The target was a bacterial CoA-binding domain-containing protein.

Target sequence: MSERETPSGRLIENEEELAAIVRAMRTIAVVGMKGDDRPDESAHAIPALLQARGCRVIPVNPKLERALGERAWPALAAIPEPFDLVDVFRRIDVIPALADEILALPADRRPRVVWLQSGIRHDEAAARLTAAGIDVVQDACLGIYGSRYLPPPAG

Starting minibinder sequence: QPLPPGVEVYLVQAKDGKHFRVELRKEGKVLDEEPSKNPLADMIVALASKYGVNPNDIKVIKE

The predicted pose of the binder on its target:
């Protein structure tokens, strides 16, 4: 492994690698998360499913103060703790700005994975993230893989 | 298992506020139904997986 250069991240599509991401993730920053008043929306339901299965969920939404018993933060840079994965529920036209935000984080604070939820694909932004060493998943439901590969909820 | 064309997935909350059922509907008509046995979040995800649809396309309504 060359110490001079960080290997590029990859666009992850195959099931085995998706399962590995899900089994390793612990702390998830959820960009575009909905509040507890919207339990039927995917941007709340999926984080709730992941939290019930043992993940720490950090809501990120400037219009939200709390969700799922967690304090919400207005931006990724405001989060005072590390996170492994950024789970994204935002419309496609804002994905380039989100990539800018992620790449503006100090290198040791960047997520290992950015996961763009169902219906969200932006190839140029994904390429910028992978060039910086971040793995990217696009147009996939993290909740499906969470239900498949994380332990069931504790009762 | 892709849905037939024009078929939508509904999660319908019963009047008791506690129970859900899954309905497949086409043009407003219920084609199939079954009781839900999972929490709301898990049912949304399970149905999205079963039918290969975006979770946001599952209609959650009250009876």
């Amino acid at each position: 492994m060359s110490e001079r250069e960080t290997p590029s991240g990859r666009l992850i599509e195959n099931e085995e690698e998706l399962a590995a991401i899900v089994r390793a993730m612990r702390t998830i920053a959820v960009v575009g998360m909905k509040g507890d008043d919207r339990p039927d929306e995917s941007a709340h339901a999926i984080p709730a499913l992941l939290q019930a299965r043992g993940c720490r969920v950090i809501p990120v939404n400037p219009k939200l103060e709390r969700a799922l018993g967690e304090r919400a933060w207005p931006a990724l840079a405001a989060i005072p703790e590390p996170f492994d994965l950024v789970d994204v529920f935002r419309r496609i036209d804002v994905i380039p700005a989100l990539a800018d935000e992620i790449l503006a984080l100090p290198a040791d604070r960047r997520p290992r994975v950015v996961w763009l939820q169902s219906g969200i694909r932006h190839d140029e932004a994904a390429a910028r993230l992978t060039a910086a060493g971040i793995d990217v998943v696009q147009d996939a439901c993290l909740g499906i893989y969470g239900s498949r590969y994380l332990p069931p909820p504790a009762g | 298992q892709p849905l037939p064309p024009g078929v939508e997935v509904y999660l319908v909350q019963a009047k008791d506020g506690k129970h859900f059922r899954v309905e497949l509907r086409k043009e407003g008509k219920v084609l199939d139904e079954e009781p839900s046995k999972n929490p709301l979040a898990d049912m949304i995800v399970a149905l999205a997986s079963k039918y290969g649809v975006n979770p946001n396309d599952i209609k959650v309504i009250k009876e």

All structures, and every verdict on whether a change strengthened, weakened or maintained binding, came from computation rather than measurement.

## Variant 1: P39T

Binder P39, a loop residue with no stable target contact, became threonine. The change was predicted to be tolerated but brought no gain, so the starting design remained the parent sequence. T39 did not engage the target either, and the proline's rigidity was apparently dispensable.

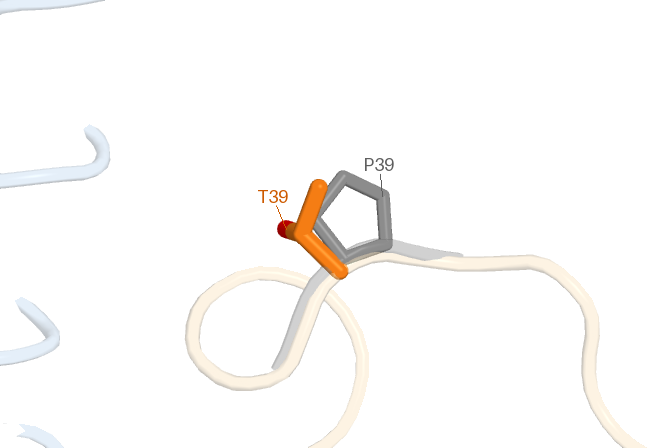
Binder change P39T, with the old side chain gray and the new one orange; target residues, blue in close-ups, are too distant to be drawn here. Dashes in these pictures mark polar contacts in a single prediction; the discussion ignores those that don't recur across predictions.

## Variant 2: S49D

In the binder's helix, S49 rested against target I144 and was changed to aspartate. This was predicted to be highly advantageous, and S49D entered the parent sequence. D49 kept the contact with I144 and added a salt bridge to target R148. The likely explanation was that a carboxylate could pair with the arginine's positive charge, as a short, neutral serine could not.

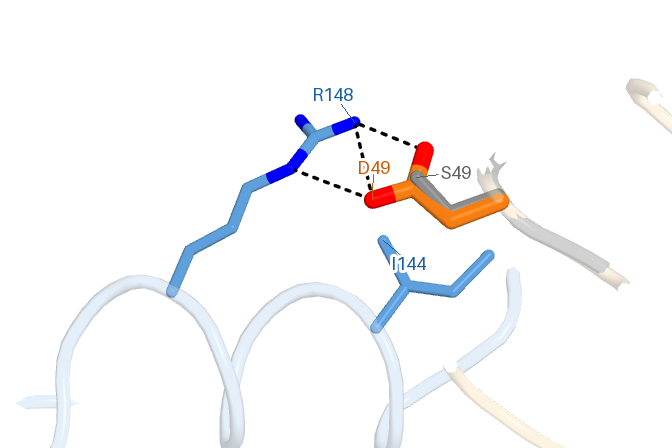
Binder change S49D with target I144 and R148.

## Variant 3: D32K and D42E

D32K reversed a charge on the binder's third strand, outside the interface, while D42E lengthened a helix residue that formed a salt bridge with target R53. Together they were predicted to be tolerated, without benefit, and neither was kept. K32 made no lasting target contact; E42 retained the bridge and also leaned on target L49. Either acid seemed able to reach the arginine.

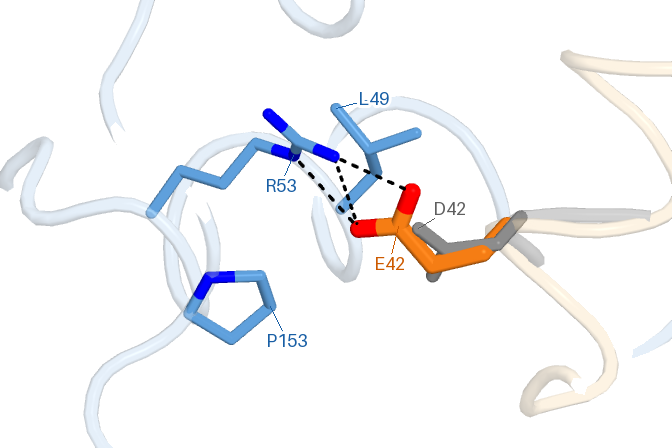
Binder change D42E with target L49, R53 and P153.

## Variant 4: V12F

Phenylalanine replaced V12, which sat on the binder's first strand and did not engage the target. The prediction was that this would be severely damaging, and the parent sequence stood. F12 did not engage the target either, so the contacts offered no explanation. The large ring may have disturbed the binder's own packing.

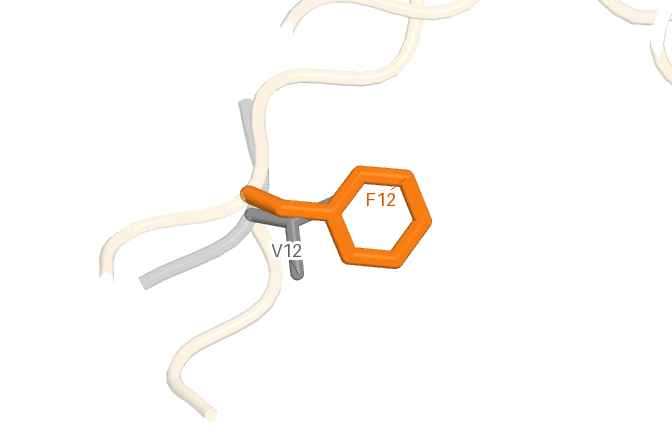
Binder change V12F, with no target residue near enough to draw.

## Variant 5: E33R and N56D

Binder E33, on the third strand and without a regular target partner, became arginine, and loop residue N56, hydrogen-bonded to target S42, became aspartate. The pair was predicted to be advantageous, and both were carried forward. R33 found no partner on the target, while D56 still bonded to S42. A charged acceptor may have suited the serine better, or R33 may have helped the binder's own electrostatics, but neither change was tested alone.

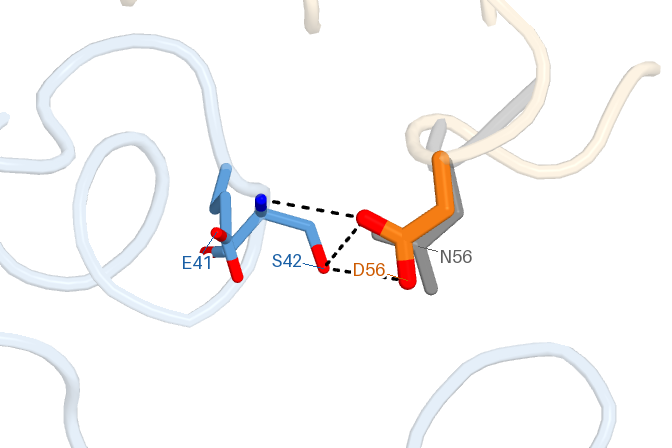
Binder change N56D with target E41 and S42.

## Variant 6: N38G

N38, in a binder loop shortly before the helix, had no persistent target contact and was changed to glycine. Predicted to be advantageous, N38G joined the parent sequence. G38 added no contact that could account for the gain. Glycine can adopt backbone angles that other residues find costly, so it may have relaxed the loop.

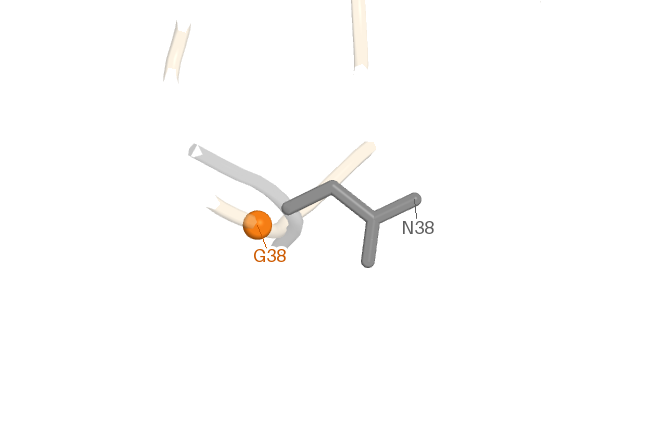
Binder change N38G, with no target residue within drawing range.

## Variant 7: K29E

This change reversed the charge of K29, a residue of the binder's third strand that lay outside the interface. It was predicted to be tolerated, leaving things about level, and was not adopted. E29 also stayed out of the interface, which was probably why its charge mattered little.

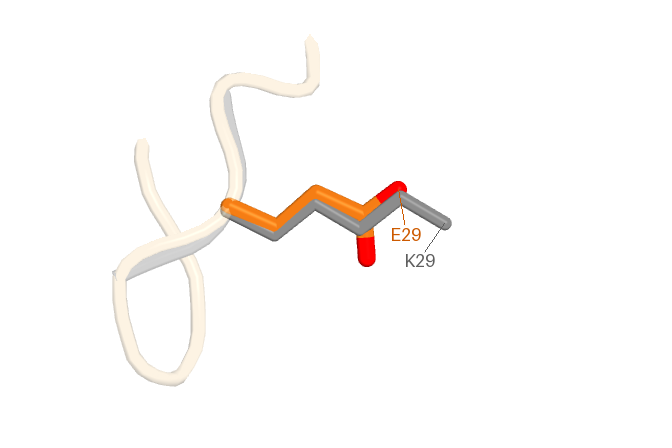
Binder change K29E, with no target residue close enough to appear.

## Variant 8: D42N

Binder D42, the helix residue paired with target R53, was replaced by asparagine. This was predicted to be very damaging, and the aspartate stayed. N42 lost the salt bridge and only grazed target L49. Because asparagine is nearly the same size as aspartate, and glutamate had been tolerated in variant 3, negative charge appeared to be what this position needed.

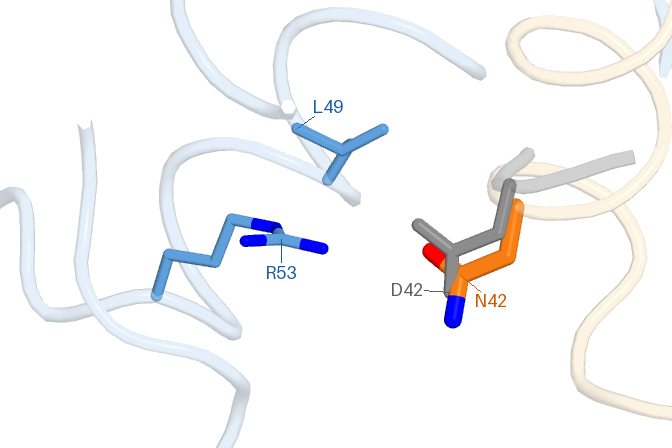
Binder change D42N with target L49 and R53.

## Variant 9: A41M and P55Y

Two binder residues were enlarged: A41 in the helix, which lay against target A45, and P55 in a loop, which lay against target C141. The combination was predicted to be severely damaging and was dropped. The binder could no longer be placed reliably on the target, so no new contacts could be read. Either larger side chain might have crowded a close fit, and their effects could not be separated.

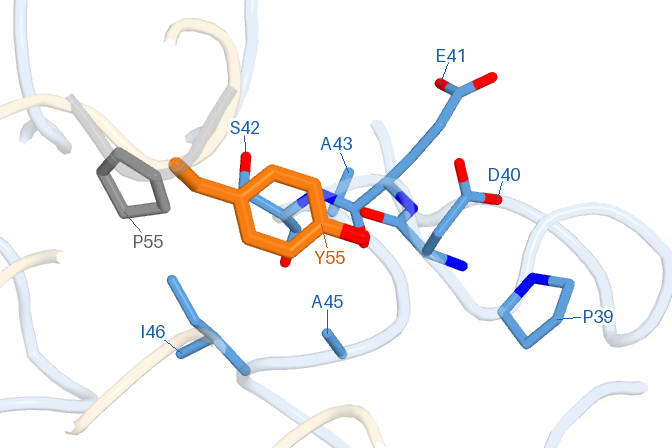
Binder change P55Y, laid onto the parent sequence's pose, with target P39, D40, E41, S42, A43, A45 and I46.

## Variant 10: L40N

At the start of the binder's helix, L40 packed against target P39 and D40 and was changed to asparagine. A strongly damaging effect was predicted, so leucine was retained. N40 held no consistent contact with the target. Leucine had probably supplied a nonpolar surface for the proline ring and the adjoining loop, which a small polar amide could not match.

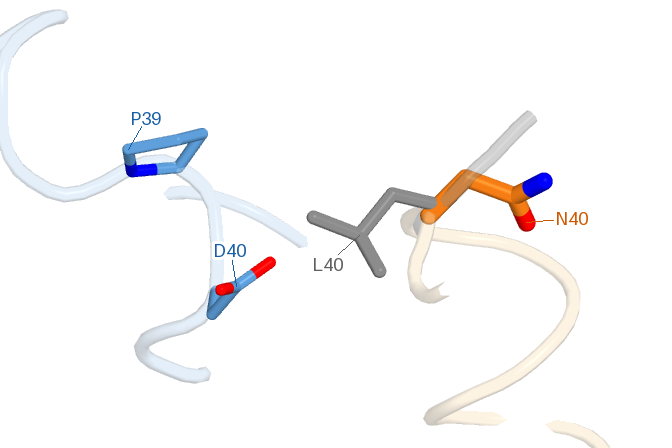
Binder change L40N with target P39 and D40.

## Variant 11: I44V and A48T

Both changes fell in the binder's helix, where I44 pressed on target D40 and A48 just brushed target I144. They were predicted to be highly damaging together, and neither was kept. V44 lost its target contact, while T48 settled against I144. Binder P55 also shifted from target C141 to target S42. Shortening residue 44 may have removed useful packing, or the branched threonine may have nudged the helix; the variant did not distinguish the two.

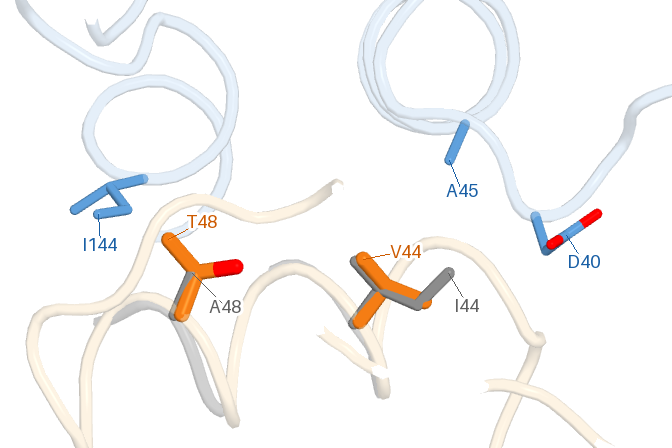
Binder changes I44V and A48T with target D40, A45 and I144.

## Variant 12: V45N

Asparagine took the place of binder V45, a helix residue nestled among target L49, G143 and I144. The change was predicted to be severely damaging, and the parent sequence was left alone. No trustworthy bound arrangement emerged. That target patch was largely nonpolar, so an amide buried there would probably have given up water without gaining enough hydrogen bonds in return.

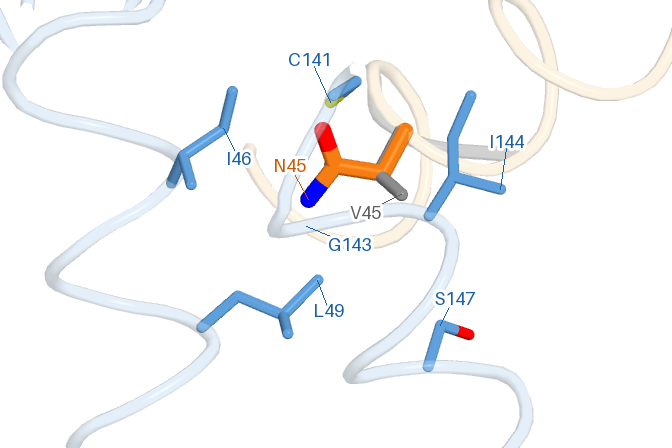
Binder change V45N, laid onto the parent sequence's pose, with target I46, L49, C141, G143, I144 and S147.

## Variant 13: D42E and V45H

In the binder's helix, D42, the partner of target R53, became glutamate, while V45, seated on target L49, G143 and I144, became histidine. This variant was predicted to be very damaging and was set aside. Its position on the target was too uncertain to assign contacts. Since D42E had been tolerated in an earlier background, suspicion fell on the bulky, polar histidine, although V45H was not tested alone.

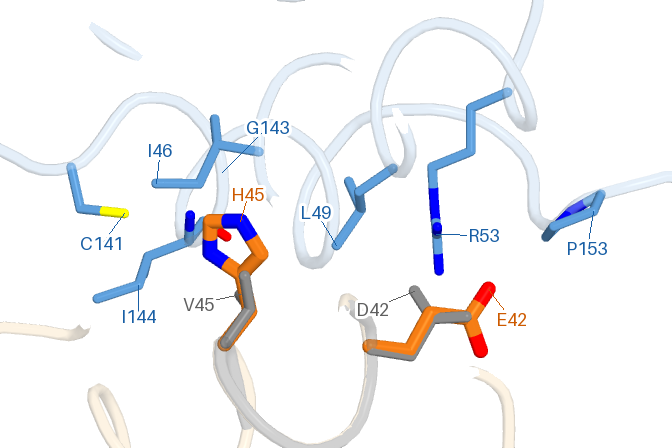
Binder changes V45H and D42E, laid onto the parent sequence's pose, with target residues including L49, R53, G143 and I144.

## Variant 14: D49Q

Binder D49, which touched target I144 from the helix and formed a salt bridge with target R148, became glutamine. The substitution was predicted to be damaging, so D49 remained. Q49 still touched I144 but met R148 with a hydrogen bond in place of the salt bridge. With both serine and glutamine faring worse than aspartate, charge pairing was the likely source of its advantage.

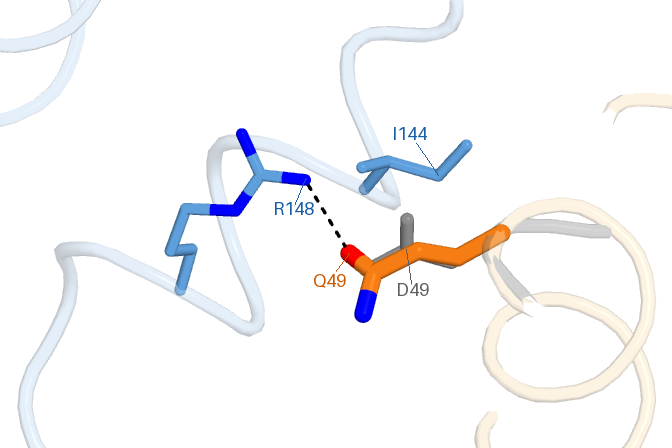
Binder change D49Q with target I144 and R148.

## Variant 15: D42S and A48S

Serine replaced two residues of the binder's helix: D42, bridged to target R53, and A48, in glancing contact with target I144. The result was predicted to be strongly damaging, and both changes were discarded. S42 lost the bridge and merely skimmed target L49, S48 still only brushed I144, and binder P55 came away from target C141. The missing charge was a plausible cause, given D42N, though A48S could also have contributed.

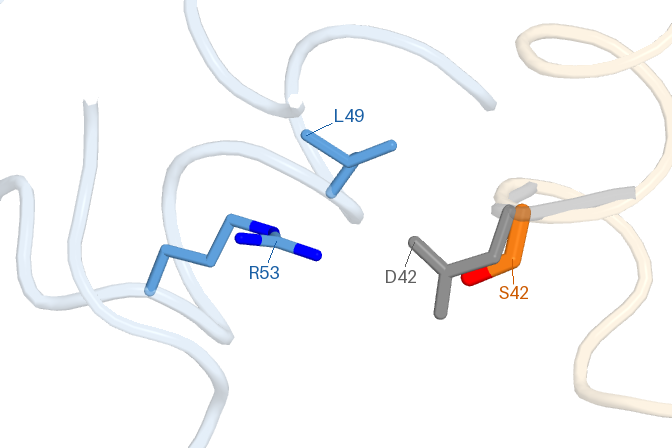
Binder change D42S with target L49 and R53.

## Variant 16: A41I

Binder A41, the helix residue facing target A45, was changed to isoleucine. This was predicted to be severely damaging, and alanine stayed in the parent sequence. The model gave no dependable placement for the binder. The two helices probably approached too closely here for a branched side chain, a reading that also fitted the variant containing A41M.

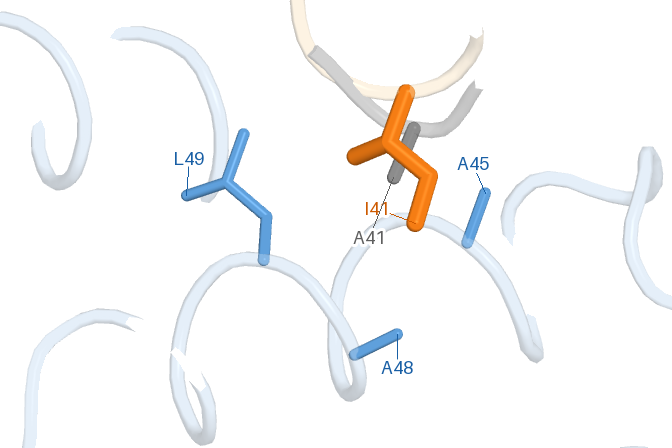
Binder change A41I, laid onto the parent sequence's pose, with target A45, A48 and L49.

## Variant 17: N54K

Binder loop residue N54, which lay against target S118 and hydrogen-bonded to its backbone, became lysine. The change was predicted to be tolerated, with no clear gain, and was not carried forward. K54 kept the packing but lost the hydrogen bond, while binder P55 gained packing against target I46 and binder D56 against target S42. Either the bond contributed little or the new contacts made up for it.

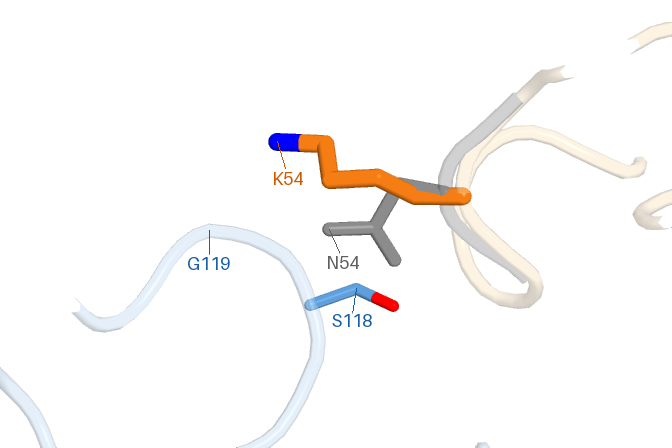
Binder change N54K with target S118 and G119.

## Variant 18: L40Y

Tyrosine replaced binder L40, the helix residue resting on target P39 and D40. It was predicted to be highly damaging and was not kept. Y40 held both contacts, reached target A45 and hydrogen-bonded to the backbone of target D40. Elsewhere, however, binder I44 lost its contact with target D40, and binder D56 lost a hydrogen bond to the backbone of target S42. The larger ring seemed to gain its local contacts at the expense of the overall fit.

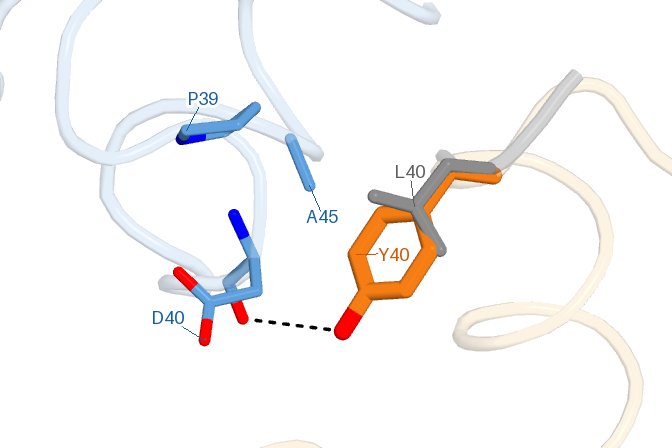
Binder change L40Y with target P39, D40 and A45.

## The final design

The best design carried E33R, N38G, S49D and N56D. It was predicted to bind far better than the starting design, and its interface was modelled with confidence.

Final sequence: QPLPPGVEVYLVQAKDGKHFRVELRKEGKVLDREPSKGPLADMIVALADKYGVNPDDIKVIKE

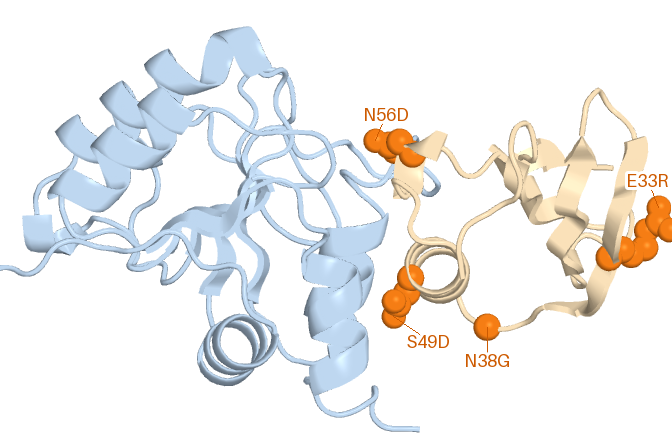
The whole final complex, with the target pale blue, the binder pale orange and the side chains that differ from the start as orange spheres.

## What the predictions favored

The predictions favored a binder helix that combined closely fitted nonpolar side chains with acids facing the target's arginines. Binder L40 lay against target P39 and D40, binder I44 against target D40, the small binder A41 against target A45, and binder V45 on the patch of target L49, G143 and I144. Binder position 42 called for a negative charge opposite target R53, with aspartate or apparently glutamate serving, and position 49 did best with aspartate opposite target R148.

Outside the helix, the favored binder had glycine at 38 and, as a pair, R33 and D56, the latter hydrogen-bonded to target S42. Binder position 54, beside target S118, accepted asparagine or lysine. Binder P55 and V60 touched target C141 and D40 respectively, but their individual importance was not tested.

The predictions argued against neutralizing either helix acid, putting polar residues at binder positions 40 or 45, adding bulk at 40, 41 or strand position 12, and combining I44V with A48T. They favored preserving the fit of the whole helix over gaining extra contacts at a single position.